Student: The site on TFB5, a subunit of the general transcription and DNA repair factor IIH, mixes exposed strand backbone, greasy side chains and acidic patches. How does a nanobody satisfy all of them?

The target is: MVYVLKGVLVECDPPMKQLLLKLNETKALGETFVLSDLDDSHLFIDSRFVKALQDKIDETMDKIHFPLEASNLESFN

The starting nanobody is: DVQLVESGGGLVQPGGSLRLSCAASGDVSGIVLMGWYRQAPGKQRELVATINGRGRTNYADSVKGRFTISRDNAKNTVYLQMNSLRPEDTAVYYCNAYKLVSRTILEEYWGQGTLVTVSS

Structure prediction before any mutation:
Amino acid sequence: MVYVLKGVLVECDPPMKQLLLKLNETKALGETFVLSDLDDSHLFIDSRFVKALQDKIDETMDKIHFPLEASNLESFN
Amino acid sequence: DVQLVESGGGLVQPGGSLRLSCAASGDVSGIVLMGWYRQAPGKQRELVATINGRGRTNYADSVKGRFTISRDNAKNTVYLQMNSLRPEDTAVYYCNAYKLVSRTILEEYWGQGTLVTVSS
Repeated sequence: MVYVLKGVLVECDPPMKQLLLKLNETKALGETFVLSDLDDSHLFIDSRFVKALQDKIDETMDKIHFPLEASNLESFN
Repeated sequence: DVQLVESGGGLVQPGGSLRLSCAASGDVSGIVLMGWYRQAPGKQRELVATINGRGRTNYADSVKGRFTISRDNAKNTVYLQMNSLRPEDTAVYYCNAYKLVSRTILEEYWGQGTLVTVSS
């Protein structure tokens, strides 16, 4: 017997999987997108959210260290 | 179409070992993940171990350090080496496979199961 699943298979390291599950649980993209949690390093996700999810991941990975005490303070000196 | 055939089940004493095999046949191109699940009487089916096309493995906490999933170089057959067996490992063991048919279509296949009984 064969079961057909529609979506995208994603292999992910534990930190990435936890991020994806958190985004799914909190509906950070508007609704849930995890179709199946297959194992500790694989998820099956809704293909409609792949681009938005990739953008969110890229944002997280491109952090800029910006000390609050020193950041954006300019002297008109 | 993929067919999965499990073998290697049987009766073994506690502390013993068994090696399960799962042979995949038919249109096996596109298989990206294979694994073992088990179902004990009166319990729900649970994940035991998986292996993907890159060789990455995952294990349930209850079997870590005792069970090892592997595959041969032909990549059509996976094995589950079960060491230090306990009565709690008694279950029907099912092989499964996920086949990627297209970017957005995944087929899930199951074998018919092989019985493992751990008893003195």

Tutor: Every structure and outcome here is computed, not measured. Numbering is sequential along each chain, with no antibody scheme. Initially, the binder's CDR3 pairs backbone to backbone with target Tyr3, Leu5 and Gly7, while CDR2 meets the acidic Glu11, Asp13 and Asp39. Mutations are always in the binder, and each mutant is compared with the parent sequence, the best so far.

Student: If the parent sequence acquires Arg56Tyr + Leu106Ala + Glu107Thr, which way does binding move?

Tutor: Downward, the prediction says. Arg56 gives up salt bridges to target Glu11 and Asp13, alanine has little to offer Leu106's partners, Leu5 and Phe44, and Glu107 is replaced beside Val2. No reliable pose emerges to assign the blame.

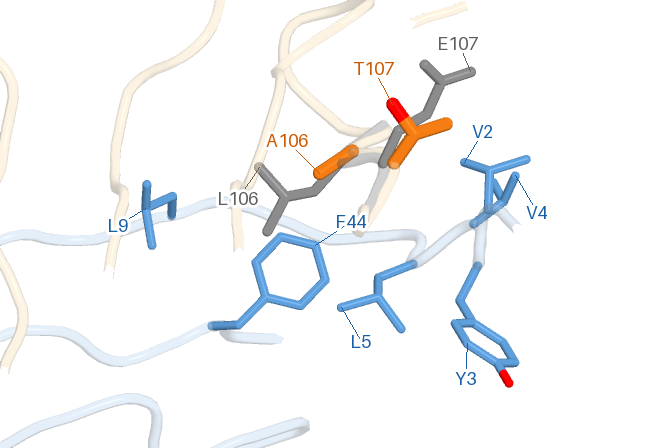
Leu106Ala + Glu107Thr on the parent's pose near target Val2, Leu5 and Phe44, with old side chains gray, new ones orange and target residues blue. Only one of the repeated predictions is pictured each time, with dashes for its possible hydrogen bonds; the description keeps to bonds found in a majority of the models.

Student: After Gly30Asn + Leu106Val, does it bind more or less avidly?

Tutor: More avidly, by prediction, so this becomes the parent sequence. Val106 keeps the backbone bond to target Leu5 and the contact with Phe44, while binder Glu108 now rests against Leu5. Asn30 only grazes target Ser75. The shorter side chain may seat the strand better, but neither mutation is isolated.

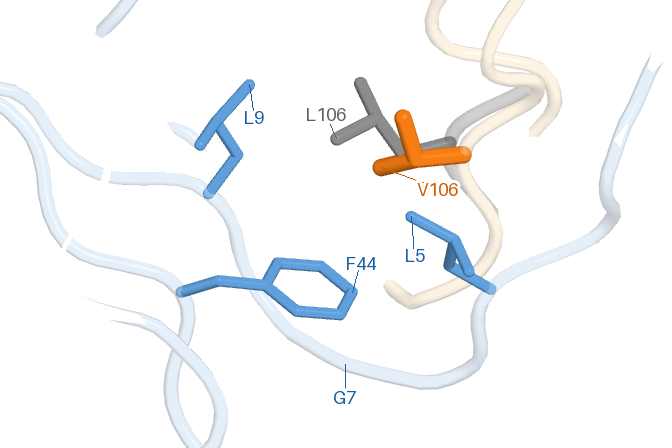
Leu106Val near target Leu5 and Phe44, with the old binder laid onto the new pose.

Student: Would Val28Leu + Val32Met + Arg56Thr compromise the hold?

Tutor: Yes, the predicted hold weakens greatly. In CDR1, position 28 loses its backbone bond to target Asn77, and Met32 trades Glu74 for Leu38. Thr56 merely brushes Asp40, forfeiting arginine's salt bridges. The pose shifts, and binder Thr50 loses its hydrogen bond to Asp39.

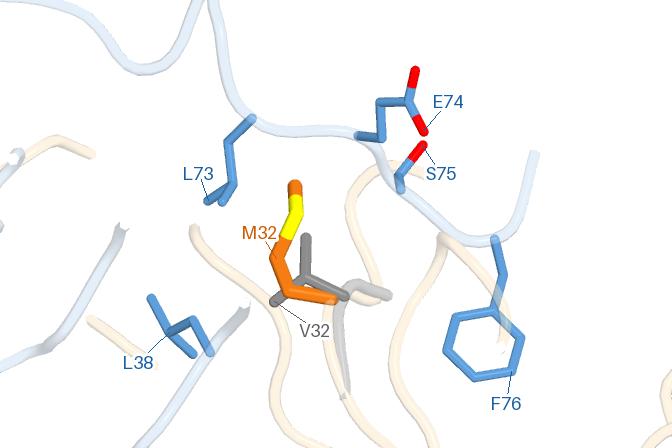
Val32Met near target Leu38, Leu73 and Ser75, with the old binder laid onto the new pose.

Student: How does Asn58Tyr + Glu108Asp + Tyr109Arg affect recognition?

Tutor: Predicted recognition suffers badly, with no dependable pose. Asn58 hydrogen-bonds to target Asp39 and Ser41, which a bulky ring may be unable to do. Aspartate is a poorer strand former at 108, opposite target Tyr3, and arginine puts charge beside the greasy Val2. Any of these could contribute.

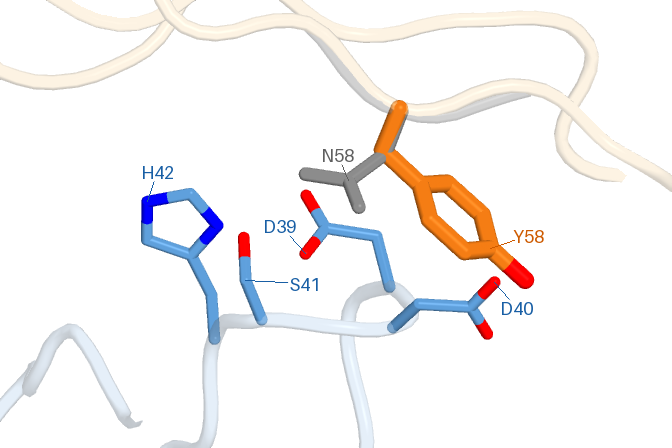
Asn58Tyr on the parent's pose near target Asp39, Asp40 and Ser41.

Student: Weaker or stronger with Ile31Leu + Tyr98Val + Tyr109Ser?

Tutor: Much weaker in the prediction, and the placement is uncertain. In the parent, Ile31 pairs with and leans against target Phe76, Tyr98 covers Leu9 and Leu38, and Tyr109 covers Val2. Shrinking both rings plausibly leaves hydrophobic surface bare.

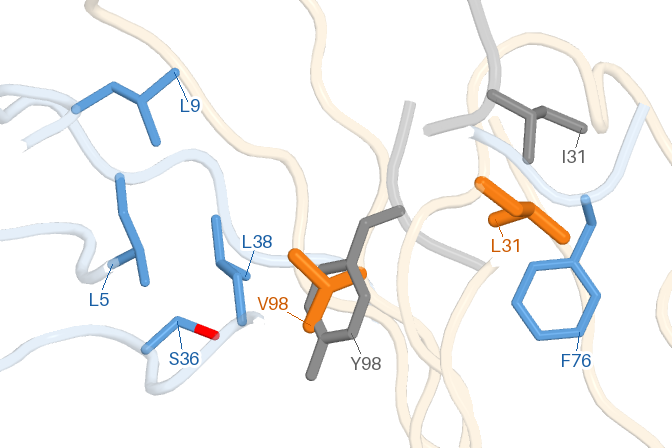
Ile31Leu + Tyr98Val near target Leu9, Leu38 and Phe76.

Student: Is Val32Met + Leu33Val + Tyr98His neutral?

Tutor: No, it is predicted to be beneficial, and all three carry forward. His98 exchanges tyrosine's greasy contacts for a hydrogen bond to target Ser36. Met32 reaches Leu38, and Val33 leaves His42. The pose shifts: binder Arg103 pairs with target Leu9, binder Val78 meets Phe76, and Arg56 now bridges to Asp40, while binder Leu47 and Thr50 release Asp39. The credit belongs to the combination.

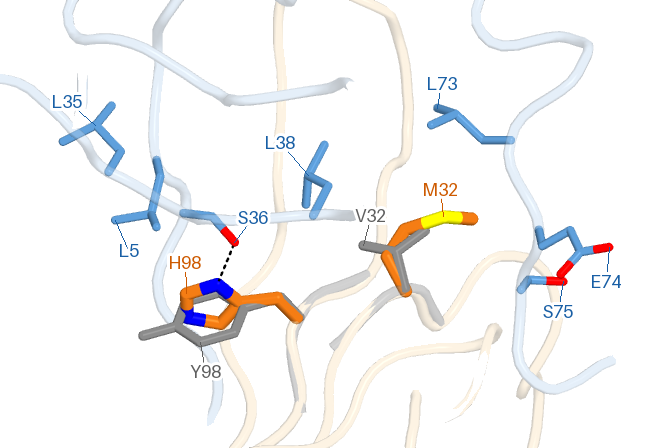
Val32Met + Tyr98His near target Ser36, Leu38 and Leu73, with the old binder laid onto the new pose.

Student: Suppose the parent sequence acquires Arg56Thr alone. Where does binding go?

Tutor: Upward, by prediction, and Thr56 stays. It replaces the salt bridge to target Asp40 with a hydrogen bond and close contact. Binder Asn52 and Arg54 now engage Asp40 too, so a compact side chain may let its neighbours gather around the carboxylate. The same mutation appeared in a losing mutant, which suggests that context matters.

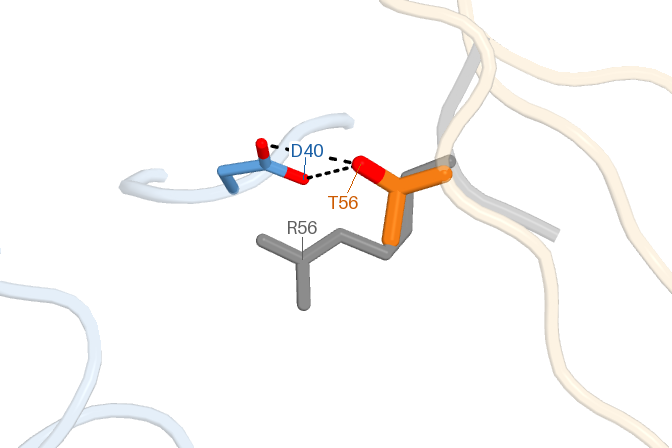
Arg56Thr beside target Asp40.

Student: More or less avid after Arg54Tyr + Thr56Tyr + Arg103Met?

Tutor: Far less avid, the prediction suggests. The tyrosines still touch the target but lose Arg54's salt bridges to Asp40 and Glu74 and Thr56's hydrogen bond, and Asn52's bond to Asp40 goes too. Met103 keeps the pairing with target Leu9 but drops a bond to Leu68's backbone. Contact alone seems a poor substitute for polar partners.

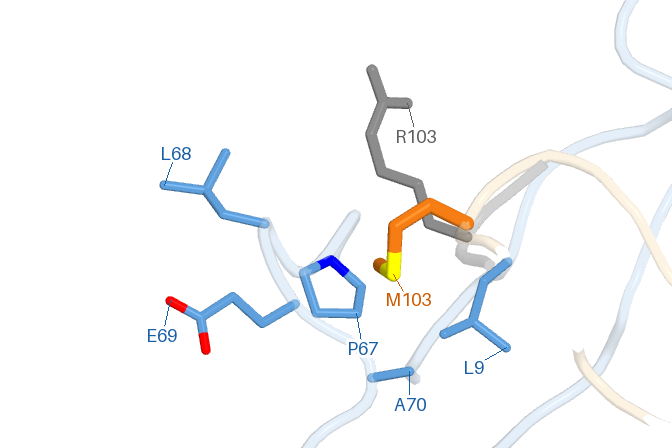
Arg103Met near target Leu9, Leu68 and Glu69.

Student: Would Val106Trp compromise the hold?

Tutor: Yes, severely, as predicted, and no trustworthy pose remains. Valine nestles against target Leu5 and Phe44 while its backbone pairs with Leu5. An indole is probably too large to fit without prying the strands apart.

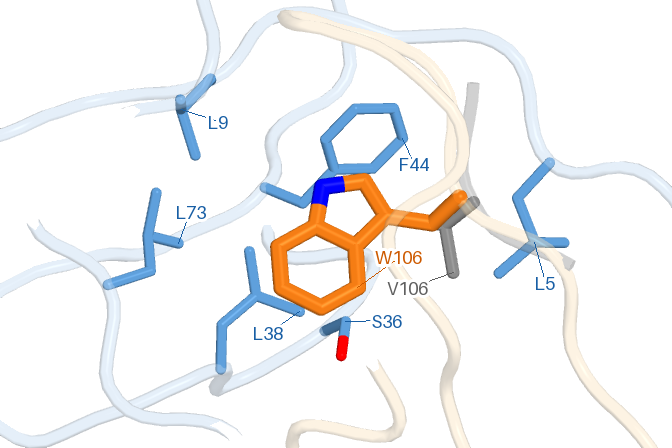
Val106Trp on the parent's pose near target Leu5 and Phe44.

Student: What does Val28Leu alone do to recognition?

Tutor: Predicted recognition is essentially the same, so valine stays. The backbone bond to target Asn77 fades, as do binder Asn76's bond to it and Val78's contact with Phe76. Those contacts appear dispensable here.

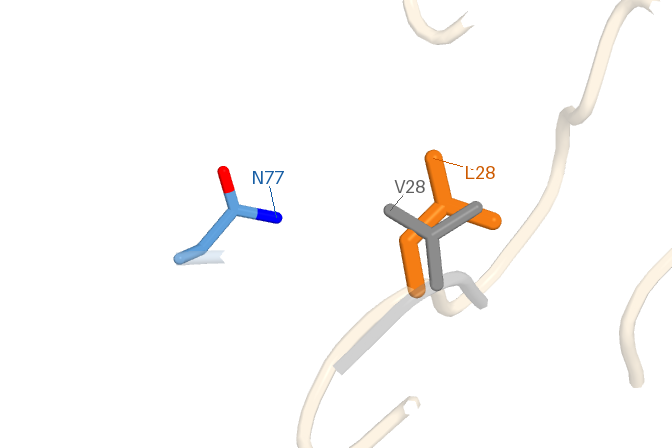
Val28Leu beside target Asn77.

Student: Weaker or stronger with Leu100Ile + Ser102Arg + Thr104Ile?

Tutor: Predicted to be much weaker, without a settled pose. Leu100 lies among target Leu38, Ala70 and Leu73, Ser102 skims Phe44, and Thr104 pairs with Gly7. Altered branching or arginine's bulk could upset the CDR3 turn, though that is conjecture.

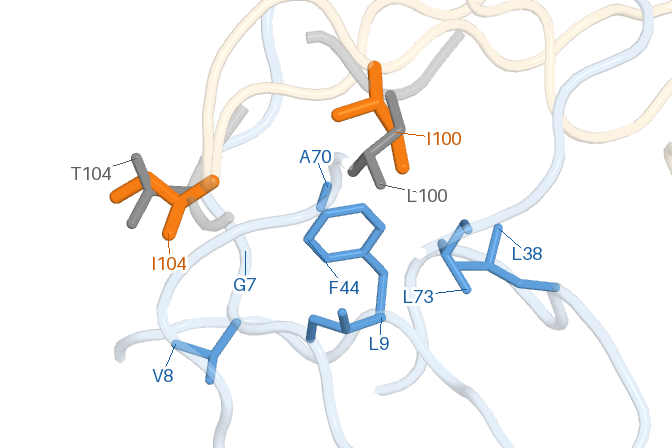
Leu100Ile + Thr104Ile near target Gly7, Leu38 and Leu73.

Student: Is Asn52Lys + His98Met + Val106Ile neutral?

Tutor: No, it is predicted to be very detrimental. Lys52 gains a salt bridge to target Asp37 but approaches the like-charged Lys17, and both 52 and Thr56 lose their bonds to Asp40. Met98 cannot replace histidine's bond to Ser36. Ile106 keeps valine's contacts, so the polar losses are the likelier cause.

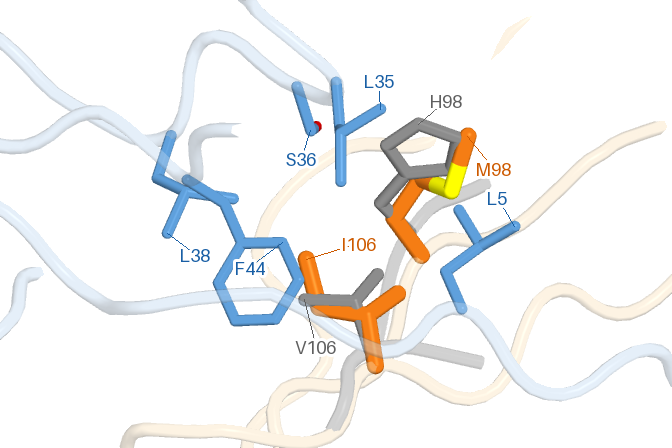
Val106Ile + His98Met near target Leu5, Ser36 and Phe44.

Student: With Glu108Pro + Tyr109Phe, which way does binding move?

Tutor: Sharply downward, by prediction, with no credible pose. Glu108 pairs with target Tyr3 through its backbone, and proline lacks the amide hydrogen that strand pairing uses. That seems more disruptive than removing Tyr109's hydroxyl beside Val2.

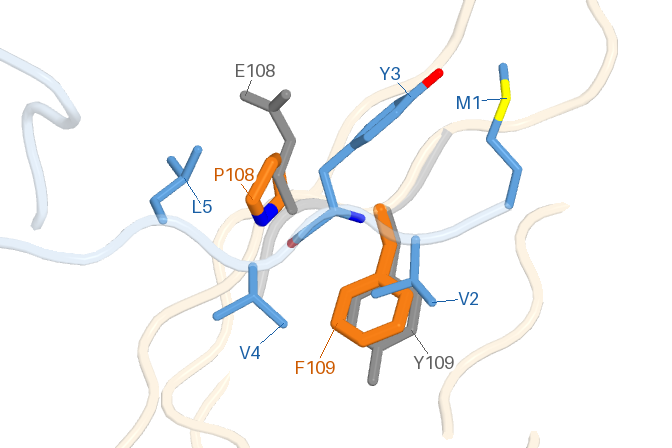
Glu108Pro + Tyr109Phe on the parent's pose near target Val2, Tyr3 and Leu5.

Student: More or less avid after Val101Lys + Thr104Gln + Glu107Leu?

Tutor: More avid, as modelled, making this the parent sequence. Leu107 settles against target Val4, where glutamate touched Val2, plausibly a better hydrophobic match. Gln104 preserves the pairing with Gly7, and position 101 has no lasting contact either way. Binder Arg103 gains a bond to Pro67's backbone, while Leu100 leaves Leu38 and Ala70. No single mutation can claim the gain.

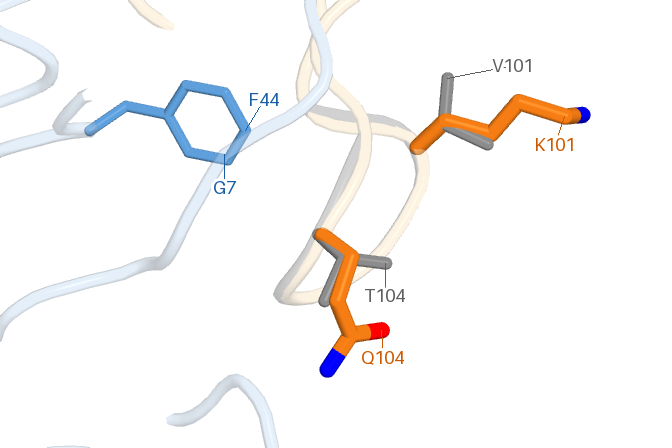
Thr104Gln + Val101Lys near target Gly7 and Phe44.

Student: Would Val33Thr + Asn52Leu + Ile105Arg compromise the hold?

Tutor: Yes, the predicted hold loosens. Leu52 touches target Asp37 and Asp39 but cannot hydrogen-bond to Asp40. Arg105, replacing a lightly engaged isoleucine, presses against target Lys6, where repulsion is likely. Position 33 stays marginal.

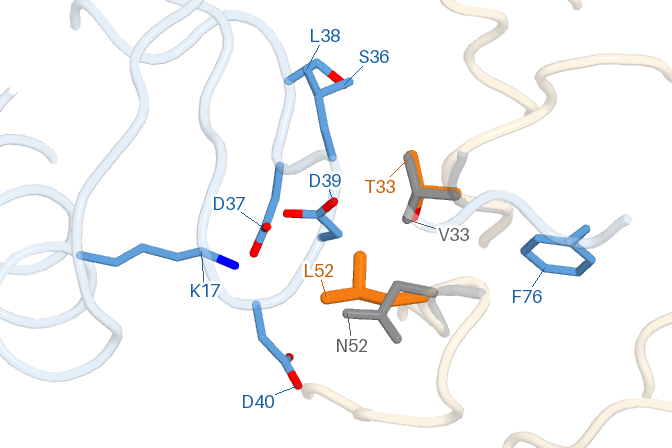
Asn52Leu + Val33Thr near target Asp37, Asp39 and Asp40.

Student: How does recognition respond to Arg54Ser + Arg103Val + Gln104Thr?

Tutor: It is predicted to be about the same, so the parent sequence stands. Ser54 swaps a salt bridge to target Glu74 for a hydrogen bond to Asp40. Val103 loses the bonds to Pro67 and Leu68, but the backbone pairing of 103 with Leu9 and 104 with Gly7 survives. That pairing may matter more than these side chains.

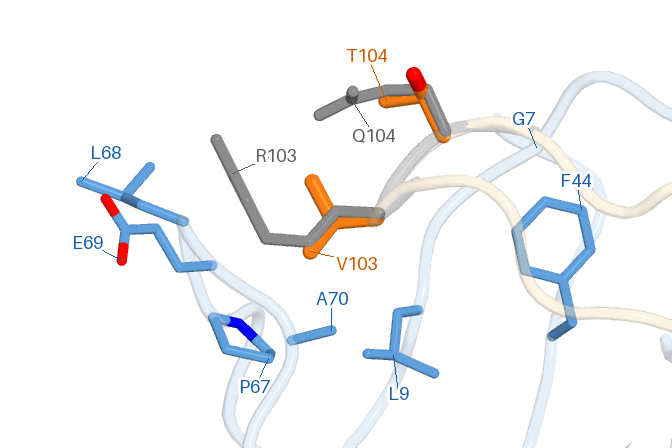
Arg103Val + Gln104Thr near target Gly7, Leu9 and Leu68.

Student: Weaker or stronger with Gly53Asn + Leu107Arg?

Tutor: Weaker, the prediction says. Arg107 abandons target Val4. Gly53 sits lightly against target Glu74 through Phe76, and asparagine loses that touch. Binder Ile31 also releases Phe76, and Val28 releases Asn77, perhaps because the added side chain displaces the target's tail.

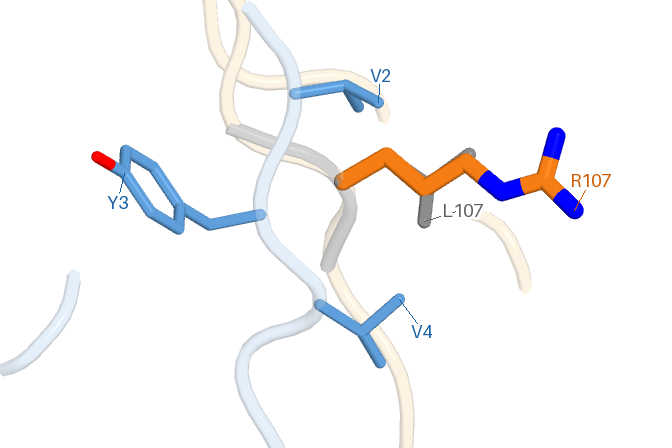
Leu107Arg near target Val2, Tyr3 and Val4.

Student: Is Val28Ser + Leu100Pro + Ile105Thr neutral?

Tutor: No, it is predicted to be detrimental. Ser28 loses the bond to target Asn77, though that seemed dispensable earlier. Pro100 keeps Leu73 and adds Leu38, and Thr105 remains peripheral. Binder Asp61 nears the like-charged target Glu25, but the contacts offer no clear explanation.

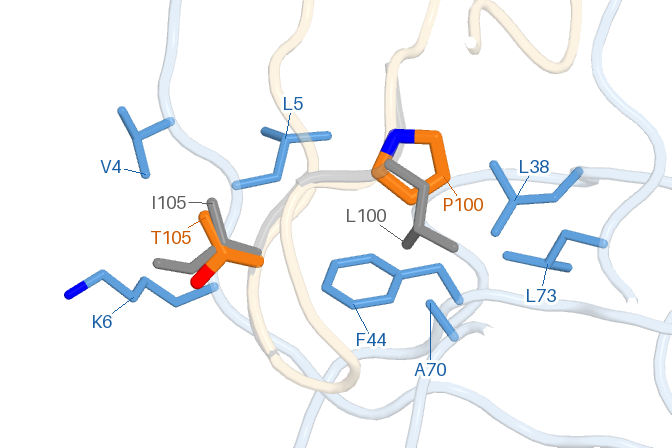
Leu100Pro + Ile105Thr near target Lys6, Leu38 and Leu73.

Student: And if the parent sequence acquires Arg103Trp + Leu107Pro?

Tutor: Predicted binding falls steeply, and the pose becomes unreliable. Proline replaces the leucine against target Val4 and probably kinks the paired strand. Tryptophan may also crowd Leu9 and Leu68, where arginine fits.

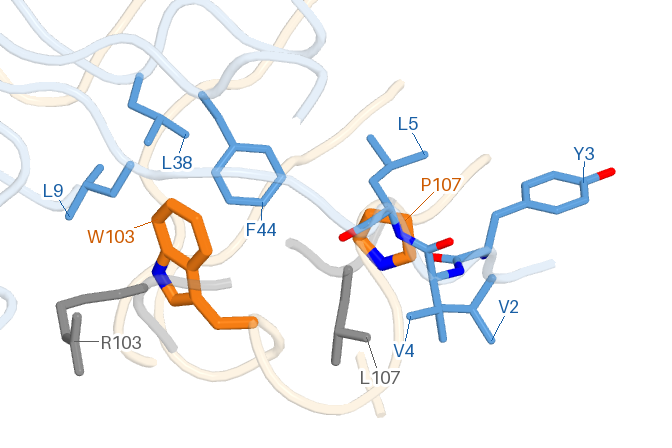
Arg103Trp + Leu107Pro on the parent's pose near target Val4 and Leu9.

Student: Which design is best overall?

Tutor: The one carrying Gly30Asn + Val32Met + Leu33Val + Arg56Thr + Tyr98His + Val101Lys + Thr104Gln + Leu106Val + Glu107Leu. Its predicted binding is far better than the start's, with a confidently modelled interface.

Its sequence is: DVQLVESGGGLVQPGGSLRLSCAASGDVSNIMVMGWYRQAPGKQRELVATINGRGTTNYADSVKGRFTISRDNAKNTVYLQMNSLRPEDTAVYYCNAHKLKSRQIVLEYWGQGTLVTVSS

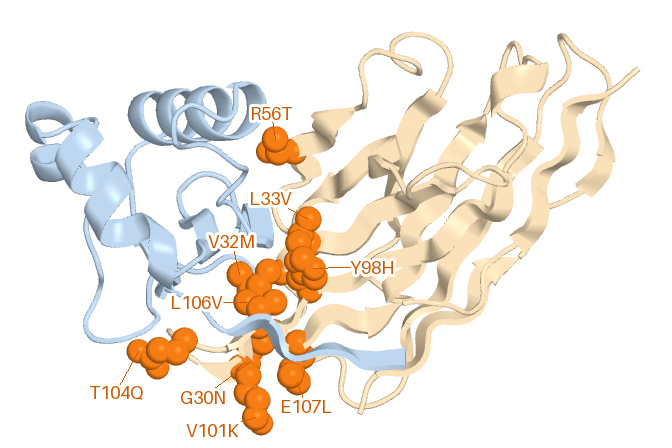
The whole final complex, with the target pale blue, the binder pale orange and side chains that differ from the start as orange spheres.

Student: So what does this target want from a binder?

Tutor: The predictions favor a strand running from binder 103 to 110, paired with target Leu9, Gly7, Leu5, Tyr3 and Met1. Along it they favor a compact valine at 106 against Leu5 and Phe44, leucine at 107 against Val4, and aromatics at 109 and 110 against Val2 and Tyr3. Positions 103 and 104 allow some variety.

Elsewhere, they favor histidine at 98 for target Ser36 and small polar side chains at 52 and 56 for Asp40, with arginine or serine at 54. Hydrophobic Ile31, Met32 and Leu100 meet target Phe76, Leu38 and Leu73.

The clearest thing to avoid is tryptophan at 106. Judging from combined mutations, the predictions also disfavor proline within the strand, positive charge beside target Lys6 or Lys17, and bulky or greasy replacements for the residues that hydrogen-bond to Asp40.